User: My target is a bacterial GIY-YIG nuclease family protein: MPQHEYFVYIMASSTGTLYVGVTSNLEKRVVEHQQGLIEGFTKKYGCNKLIYFEQTSDVRSALEREKQIKNWRREKKQNLLKTLNPQWKDLSLEW
My starting nanobody, numbered sequentially rather than by an antibody scheme: QVQLQESGGGLVQAGGSLRLSCAASGNIWSIYLMGWYRQAPGKEREFVAAIFRRGGTNYADSVKGRFTISRDNAKNTVYLQMNSLKPEDTAVYYCASNIPDYWGQGTQVTVSS

Structure prediction before any mutation:
């Protein structure tokens, strides 16, 4: 059976505002953001596009990675996006 | 825990076609996406294409319309069909899954004019 999965992900608004999160259930979490069921930043700024994610089986690595990416300047986050999603497509429509 | 093996590289004339394969083995049920990256001499590795677990695809602009990524779930194999090849497509092509965790050894593609 599969091990537990953890995802570090980035959501974006239509104007390019970025939100970094971590979850054990990426599909459900993205839908929750898109439906406005999560209070806070993503609801306030309309960050409803999934533009990037990473996957690991190690929760400590996921938490450390999420903190690391959160602290990056915008241009560094944008460089990360180029490694998977240079066109800023909503990956939740294609996964 | 996932092993990736690329094949299908080689020498081809400009305008020609090649089909690359990437076979996955091991804990394949944990694979959320598979993709292709390439690295030309003296350049950084760049994204080419990805296919997601549900079949969605994403492509670099430089290959859109020329390359097609696909998957055979029965064989746990991802393919990159490369058409209308150009000398600038010359590179080592790497298969990857669960980025950044798993990478293949690479297969050389050389496109001559």
């Amino acid at each position: 059976m599969p091990q537990h999965e953890y995802f570090v992900y980035i959501m974006a608004s239509s104007t390019g505002t970025l939100y970094v999160g971590v979850t054990s259930n990426l599909e459900k979490r993205v839908v929750e953001h898109q439906q406005g069921l999560i209070e806070g930043f993503t609801k306030k700024y309309g960050c409803n596009k999934l533009i990037y994610f990473e996957q690991t089986s190690d929760v400590r690595s996921a938490l450390e990675r999420e903190k690391q990416i959160k602290n990056w300047r915008r241009e560094k986050k944008q460089n990360l996006l180029k490694t998977l999603n240079p066109q800023w497509k909503d990956l939740s429509l294609e996964w | 825990q996932v092993q990736l093996q690329e094949s299908g590289g080689g020498l081809v004339q400009a305008g020609g076609s090649l089909r690359l394969s990437c076979a996955a083995s091991g804990n394949i049920w944990s694979i959320y996406l598979m993709g292709w990256y390439r690295q030309a001499p003296g350049k950084e590795r760049e994204f080419v294409a990805a296919i997601f677990r549900r079949g969605g695809t994403n492509y670099a602009d430089s290959v859109k319309g020329r390359f097609t990524i696909s998957r055979d779930n029965a064989k746990n194999t991802v393919y990159l069909q490369m058409n209308s090849l150009k000398p600038e497509d010359t590179a080592v092509y790497y298969c990857a899954s669960n980025i950044p965790d798993y990478w293949g050894q690479g297969t050389q593609v050389t496109v001559s004019s």
Where does it sit?

Expert: All structures and binding effects here are computed, with no experimental measurements behind them. The site spans the target's strand residues F7, F53 and Q55, helix residues E27, T83 and L91, and loop residues including L84 and W95. Each step is compared with the parent, the best design so far.

User: The first step makes Y32→N, L33→V and Y59→S. In CDR1, Y32 touches target F7, F53 and W95 and hydrogen-bonds to E27, while L33 touches target F53 and L84. Y59's backbone, in CDR2, bonds to target Q87. Does binding improve?

Expert: No, predicted binding declines, and no reliable pose emerges. The smaller residues at 32 and 33 probably cover the hydrophobic patch poorly.

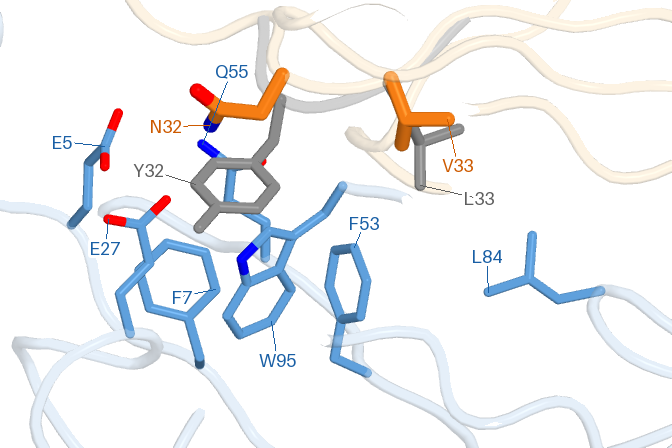
Y32→N and L33→V overlaid on the parent's pose near target F7, E27, F53 and L84, with old side chains gray, new ones orange and target residues blue. Here and below, any dashes link polar atoms that lie close in one sampled model; the description keeps to bonds found in a majority of the models.

User: Next are Y32→F, I99→L and D101→V. Y32 bonds to target E27; in CDR3, I99 grazes target Q55 and D101 has no stable contact. Enhancing, neutral or detrimental?

Expert: Detrimental, by prediction, with the pose uncertain. Phenylalanine keeps the ring but lacks the hydroxyl for E27, which may matter, though the CDR3 changes could contribute.

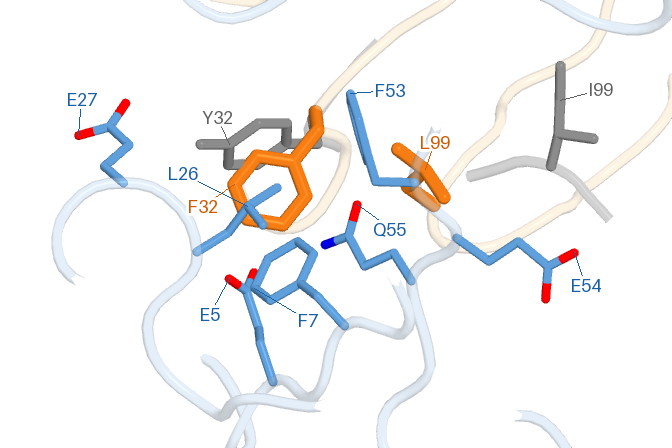
Y32→F and I99→L overlaid on the parent's pose near target E27, F53 and Q55.

User: Take Y32→Q, F52→S and I99→L. Besides Y32's aromatic contacts and I99's light one, this alters CDR2's F52, which rests on target F53, L91, E94 and W95. Weaker or stronger?

Expert: Predicted weaker, without a dependable pose. Removing two rings plausibly leaves target F53 and W95 underpacked.

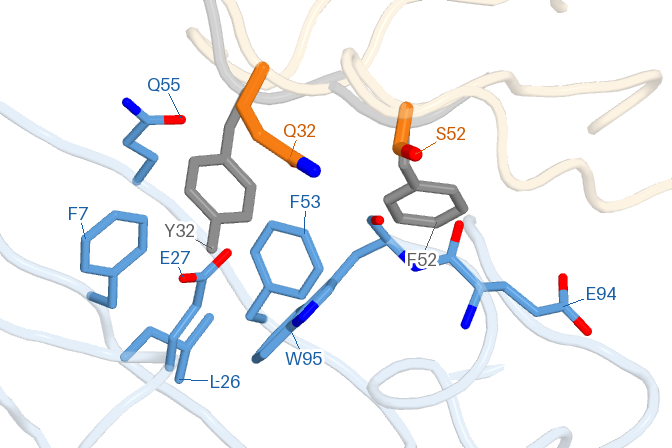
Y32→Q and F52→S overlaid on the parent's pose near target F7, F53 and W95.

User: Now R54→F, G55→N and Y59→R, all in CDR2. R54 salt-bridges target E27 and lies against W95, G55 has no lasting contact, and Y59's backbone bonds to target Q87. Is binding better?

Expert: No, it is expected to fall, and the placement is unresolved. Phenylalanine cannot pair with E27's charge, and replacing glycine may strain the loop.

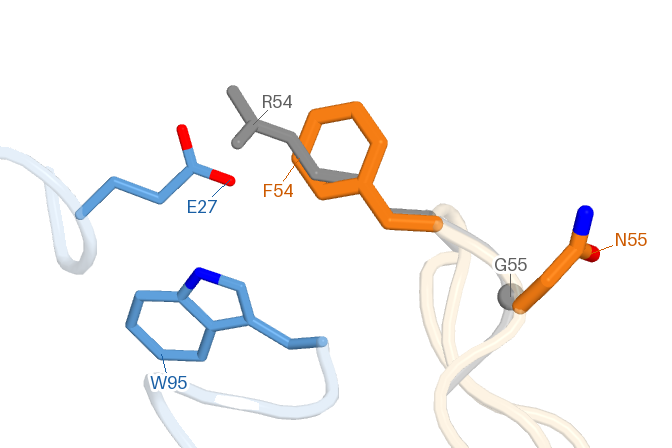
R54→F and G55→N overlaid on the parent's pose near target E27 and W95.

User: How would you classify L33→V, F52→W and N58→T? L33 and F52 share target F53, while CDR2's N58 bonds to target N85 and L84's backbone and touches K89.

Expert: As detrimental in the model, which finds no convincing pose. Tryptophan may crowd the site, or threonine may miss asparagine's bonds.

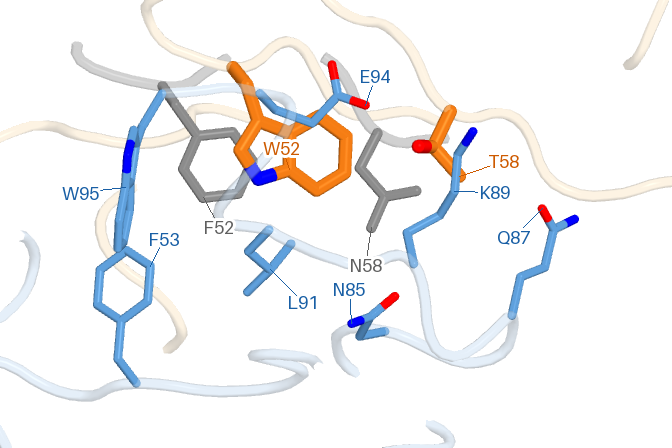
F52→W and N58→T near target F53, N85, K89 and W95.

User: Consider S30→F, Y32→A and N98→D. S30's backbone, in CDR1, bonds to target Q55, CDR3's N98 brushes it, and Y32 sits on the aromatic patch. Weaker or stronger?

Expert: Computed to be weaker, with no settled pose. Alanine gives up both Y32's ring and its hydroxyl, a likely but unisolated cause.

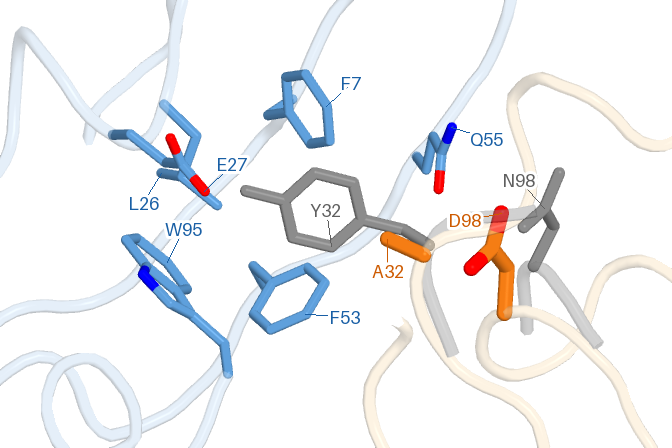
Y32→A and N98→D overlaid on the parent's pose near target F7, E27 and Q55.

User: What about W29→S, M34→V and I99→N? The two CDR1 residues have no steady contacts, and I99 only skims target Q55. Any improvement?

Expert: No, predicted binding is on a par, so the parent stays. The new residues are similarly uninvolved, suggesting these positions tolerate change. Elsewhere, Y32 gains packing against target E27, and N98 a bond to target F53's backbone.

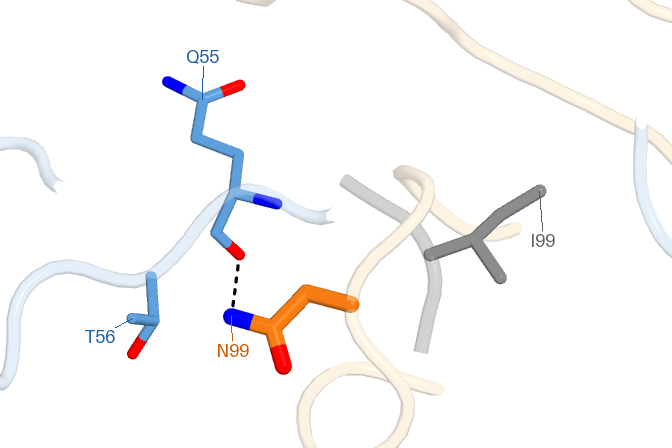
I99→N near target Q55 and T56.

User: Then R54→E, Y59→R and I99→N. R54 pairs with target E27, Y59's backbone meets Q87, and I99 lies lightly on Q55. Which class of effect?

Expert: Detrimental, the prediction says, with no trustworthy pose. Glutamate probably repels target E27. I99→N was tolerated in other company, so suspicion falls on the CDR2 changes.

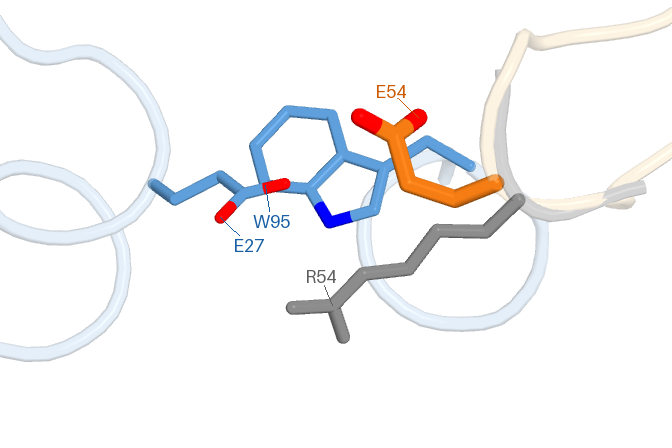
R54→E overlaid on the parent's pose near target E27 and W95.

User: Next, W29→I and F52→Y. W29 has no stable partner, and F52 touches target F53, L91, E94 and W95. Weaker or stronger?

Expert: Predicted stronger, and this becomes the parent. The pose shifts: I29 meets target Q55, while Y52 keeps only L91 and E94. Binder R53 gains a salt bridge to target E27, and framework R45 bonds to target T83 and N79's backbone. Binder Y37 and D61 lose their bonds to T83 and Q87. The new seating may explain the gain, but neither change can claim it alone.

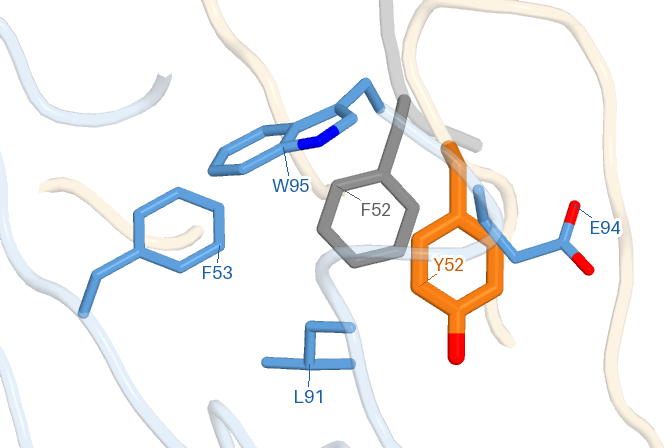
F52→Y near target F53, L91, E94 and W95.

User: In CDR3, take N98→E, I99→F and P100→R. N98 now touches target F53 and bonds to Q55, including backbone to backbone. I99 touches target Q55, and P100 touches target E54. Does binding improve?

Expert: Yes, predicted binding improves greatly, and all three carry forward. E98 keeps those contacts and adds target E54, F99 stays on Q55, and R100 salt-bridges E54, despite the like charge of target R65 nearby. Binder S30 and Y32 gain bonds to target E5 and E27, while R45 loses N79. Fuller packing and charge pairing along the strand probably help together.

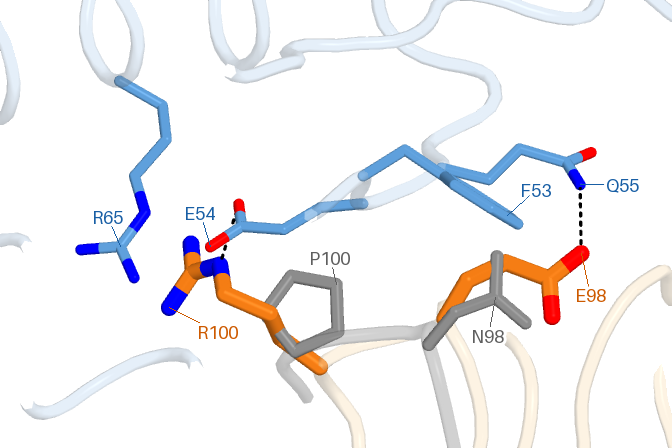
N98→E and P100→R near target F53, E54, Q55 and R65.

User: Now I28→A and Y52→K. I28, in CDR1, grazes target Q3, and Y52 rests on target L91 and E94. Enhancing, neutral or detrimental?

Expert: Strongly detrimental in the model, leaving the pose undetermined. Lysine could pair with E94, but probably replaces a ring poorly against L91.

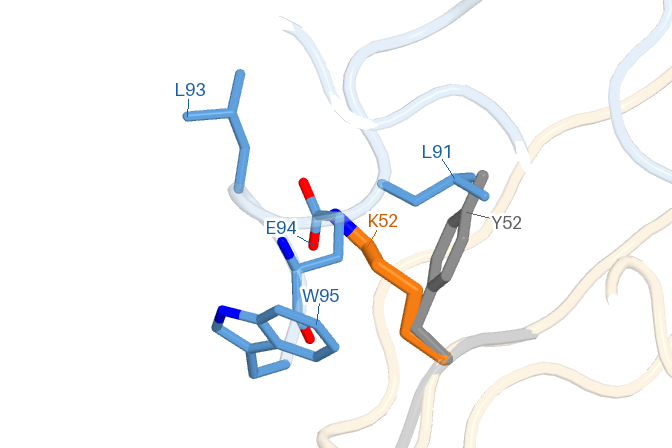
Y52→K overlaid on the parent's pose near target L91, E94 and W95.

User: And I29→S with E98→G? I29 now touches target Q3, H4 and E5, while E98 lies along target F53, E54 and Q55. Weaker or stronger?

Expert: Much weaker, as computed, with no firm pose. Glycine removes packing and may loosen the backbone pairing with Q55. Serine was tolerated at 29 earlier, though that position then lacked contacts.

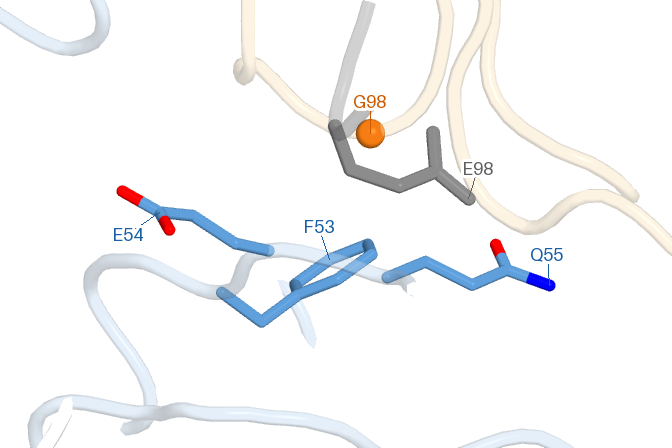
E98→G near target F53, E54 and Q55.

User: Next come Y32→W, N58→A and S97→R. Y32 holds target F7, E27, F53 and W95, N58 touches target K89, and CDR3's S97 brushes target L84. Is binding improved?

Expert: No, it is predicted to drop sharply, and no clear pose is found. Tryptophan lacks Y32's hydroxyl, and a long, charged arginine may fit badly beside L84.

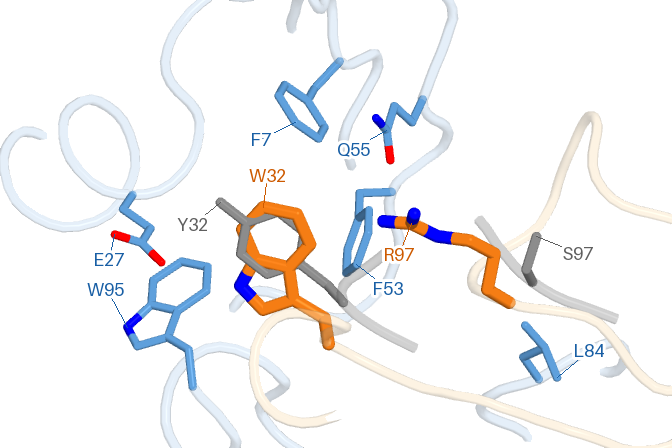
Y32→W and S97→R near target F7, E27, F53 and L84.

User: Classify M34→F, R53→W and N58→S. M34 has no steady contact, CDR2's R53 salt-bridges target E27, and N58 leans on target K89.

Expert: Highly detrimental by prediction, with the placement unreliable. Losing the salt bridge is a plausible cause, although phenylalanine at 34 could also disturb the nanobody's core.

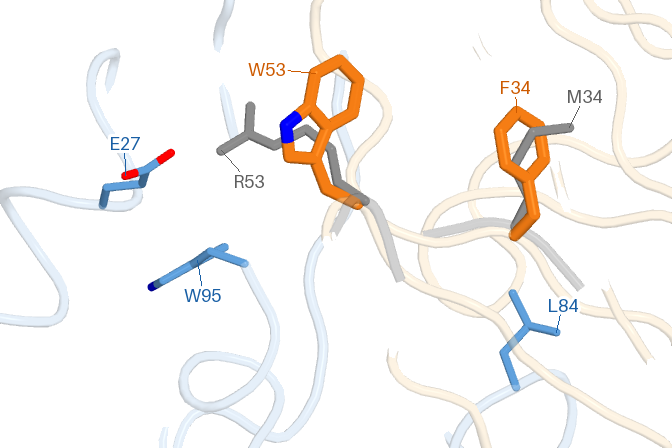
R53→W and M34→F overlaid on the parent's pose near target E27, L84 and W95.

User: Take L33→I, R54→W and F99→Y. L33 touches target L84, R54 lies against target W95 and bonds to its backbone, and F99 touches target Q55. Weaker or stronger?

Expert: Far weaker in the prediction, without a credible pose. Tryptophan may not reproduce arginine's flexible reach to W95, though the other changes could share the blame.

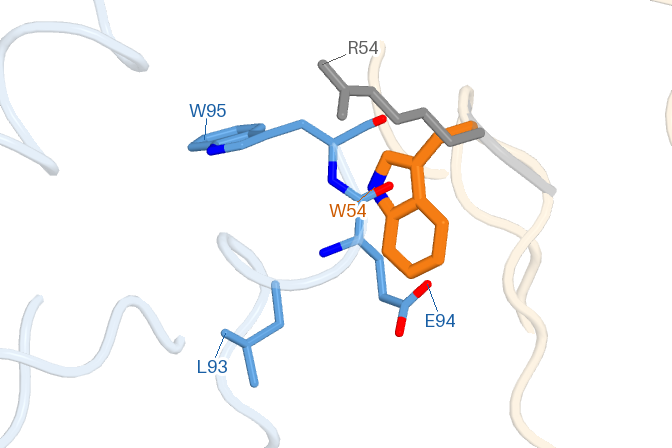
R54→W overlaid on the parent's pose near target L93, E94 and W95.

User: Now L33→Y, M34→I and Y52→F. L33 touches target L84, M34 has no stable partner, and Y52 touches target L91 and E94. Does binding improve?

Expert: Yes, modelled binding improves, and these changes are kept. Y33 packs against target F53 and L84 and bonds to F53's backbone, F52 adds L84, and I34 still lacks steady contacts. Binder Y37 regains target T83's backbone and R54 engages target E94, while S30 and R45 lose their bonds. Two rings enclosing L84 may be the benefit. Since both directions of the swap at 52 accompany gains, neither ring is shown to be superior.

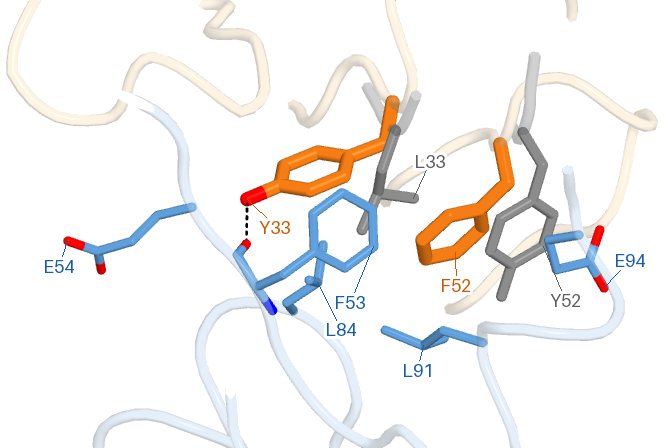
Y52→F and L33→Y near target F53, L84, L91 and E94.

User: Which design is best overall?

Expert: That last one, with a confidently modelled interface and far better predicted binding than the start. It carries W29→I, L33→Y, M34→I, N98→E, I99→F and P100→R: QVQLQESGGGLVQAGGSLRLSCAASGNIISIYYIGWYRQAPGKEREFVAAIFRRGGTNYADSVKGRFTISRDNAKNTVYLQMNSLKPEDTAVYYCASEFRDYWGQGTQVTVSS

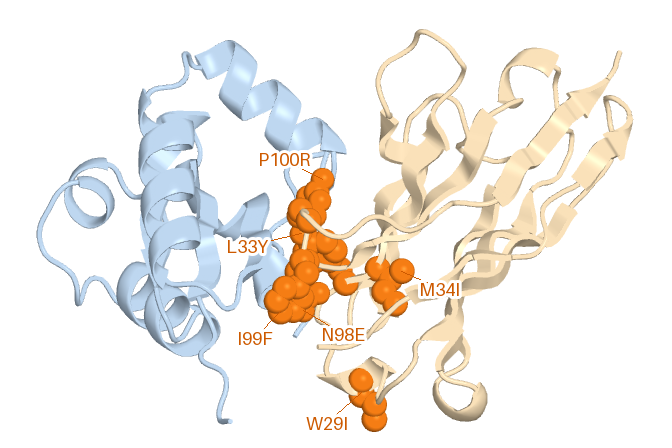
The whole final complex, with the target pale blue, the binder pale orange and side chains differing from the start as orange spheres.

User: What does this target want from a binder?

Expert: The predictions favor aromatic cover for its hydrophobic surface: binder Y32 on F7, F53 and W95, Y33 on F53 and L84, and F52 on L84 and L91, with framework Y37 and F47 at T83.

Around that they favor polar partners: binder Y32 and R53 for target E27, R54 along target E94 and W95, and N58 for target N85 and K89. In CDR3, E98 pairs backbones with target Q55, F99 covers Q55 and T56, and R100 ends up bonding to target Y52 and T83.

They disfavor replacing binder Y32 or the arginines at 53 and 54, putting serine, lysine or tryptophan at 52, and placing glycine at 98. Every change came with others, so these single-position preferences remain inferences.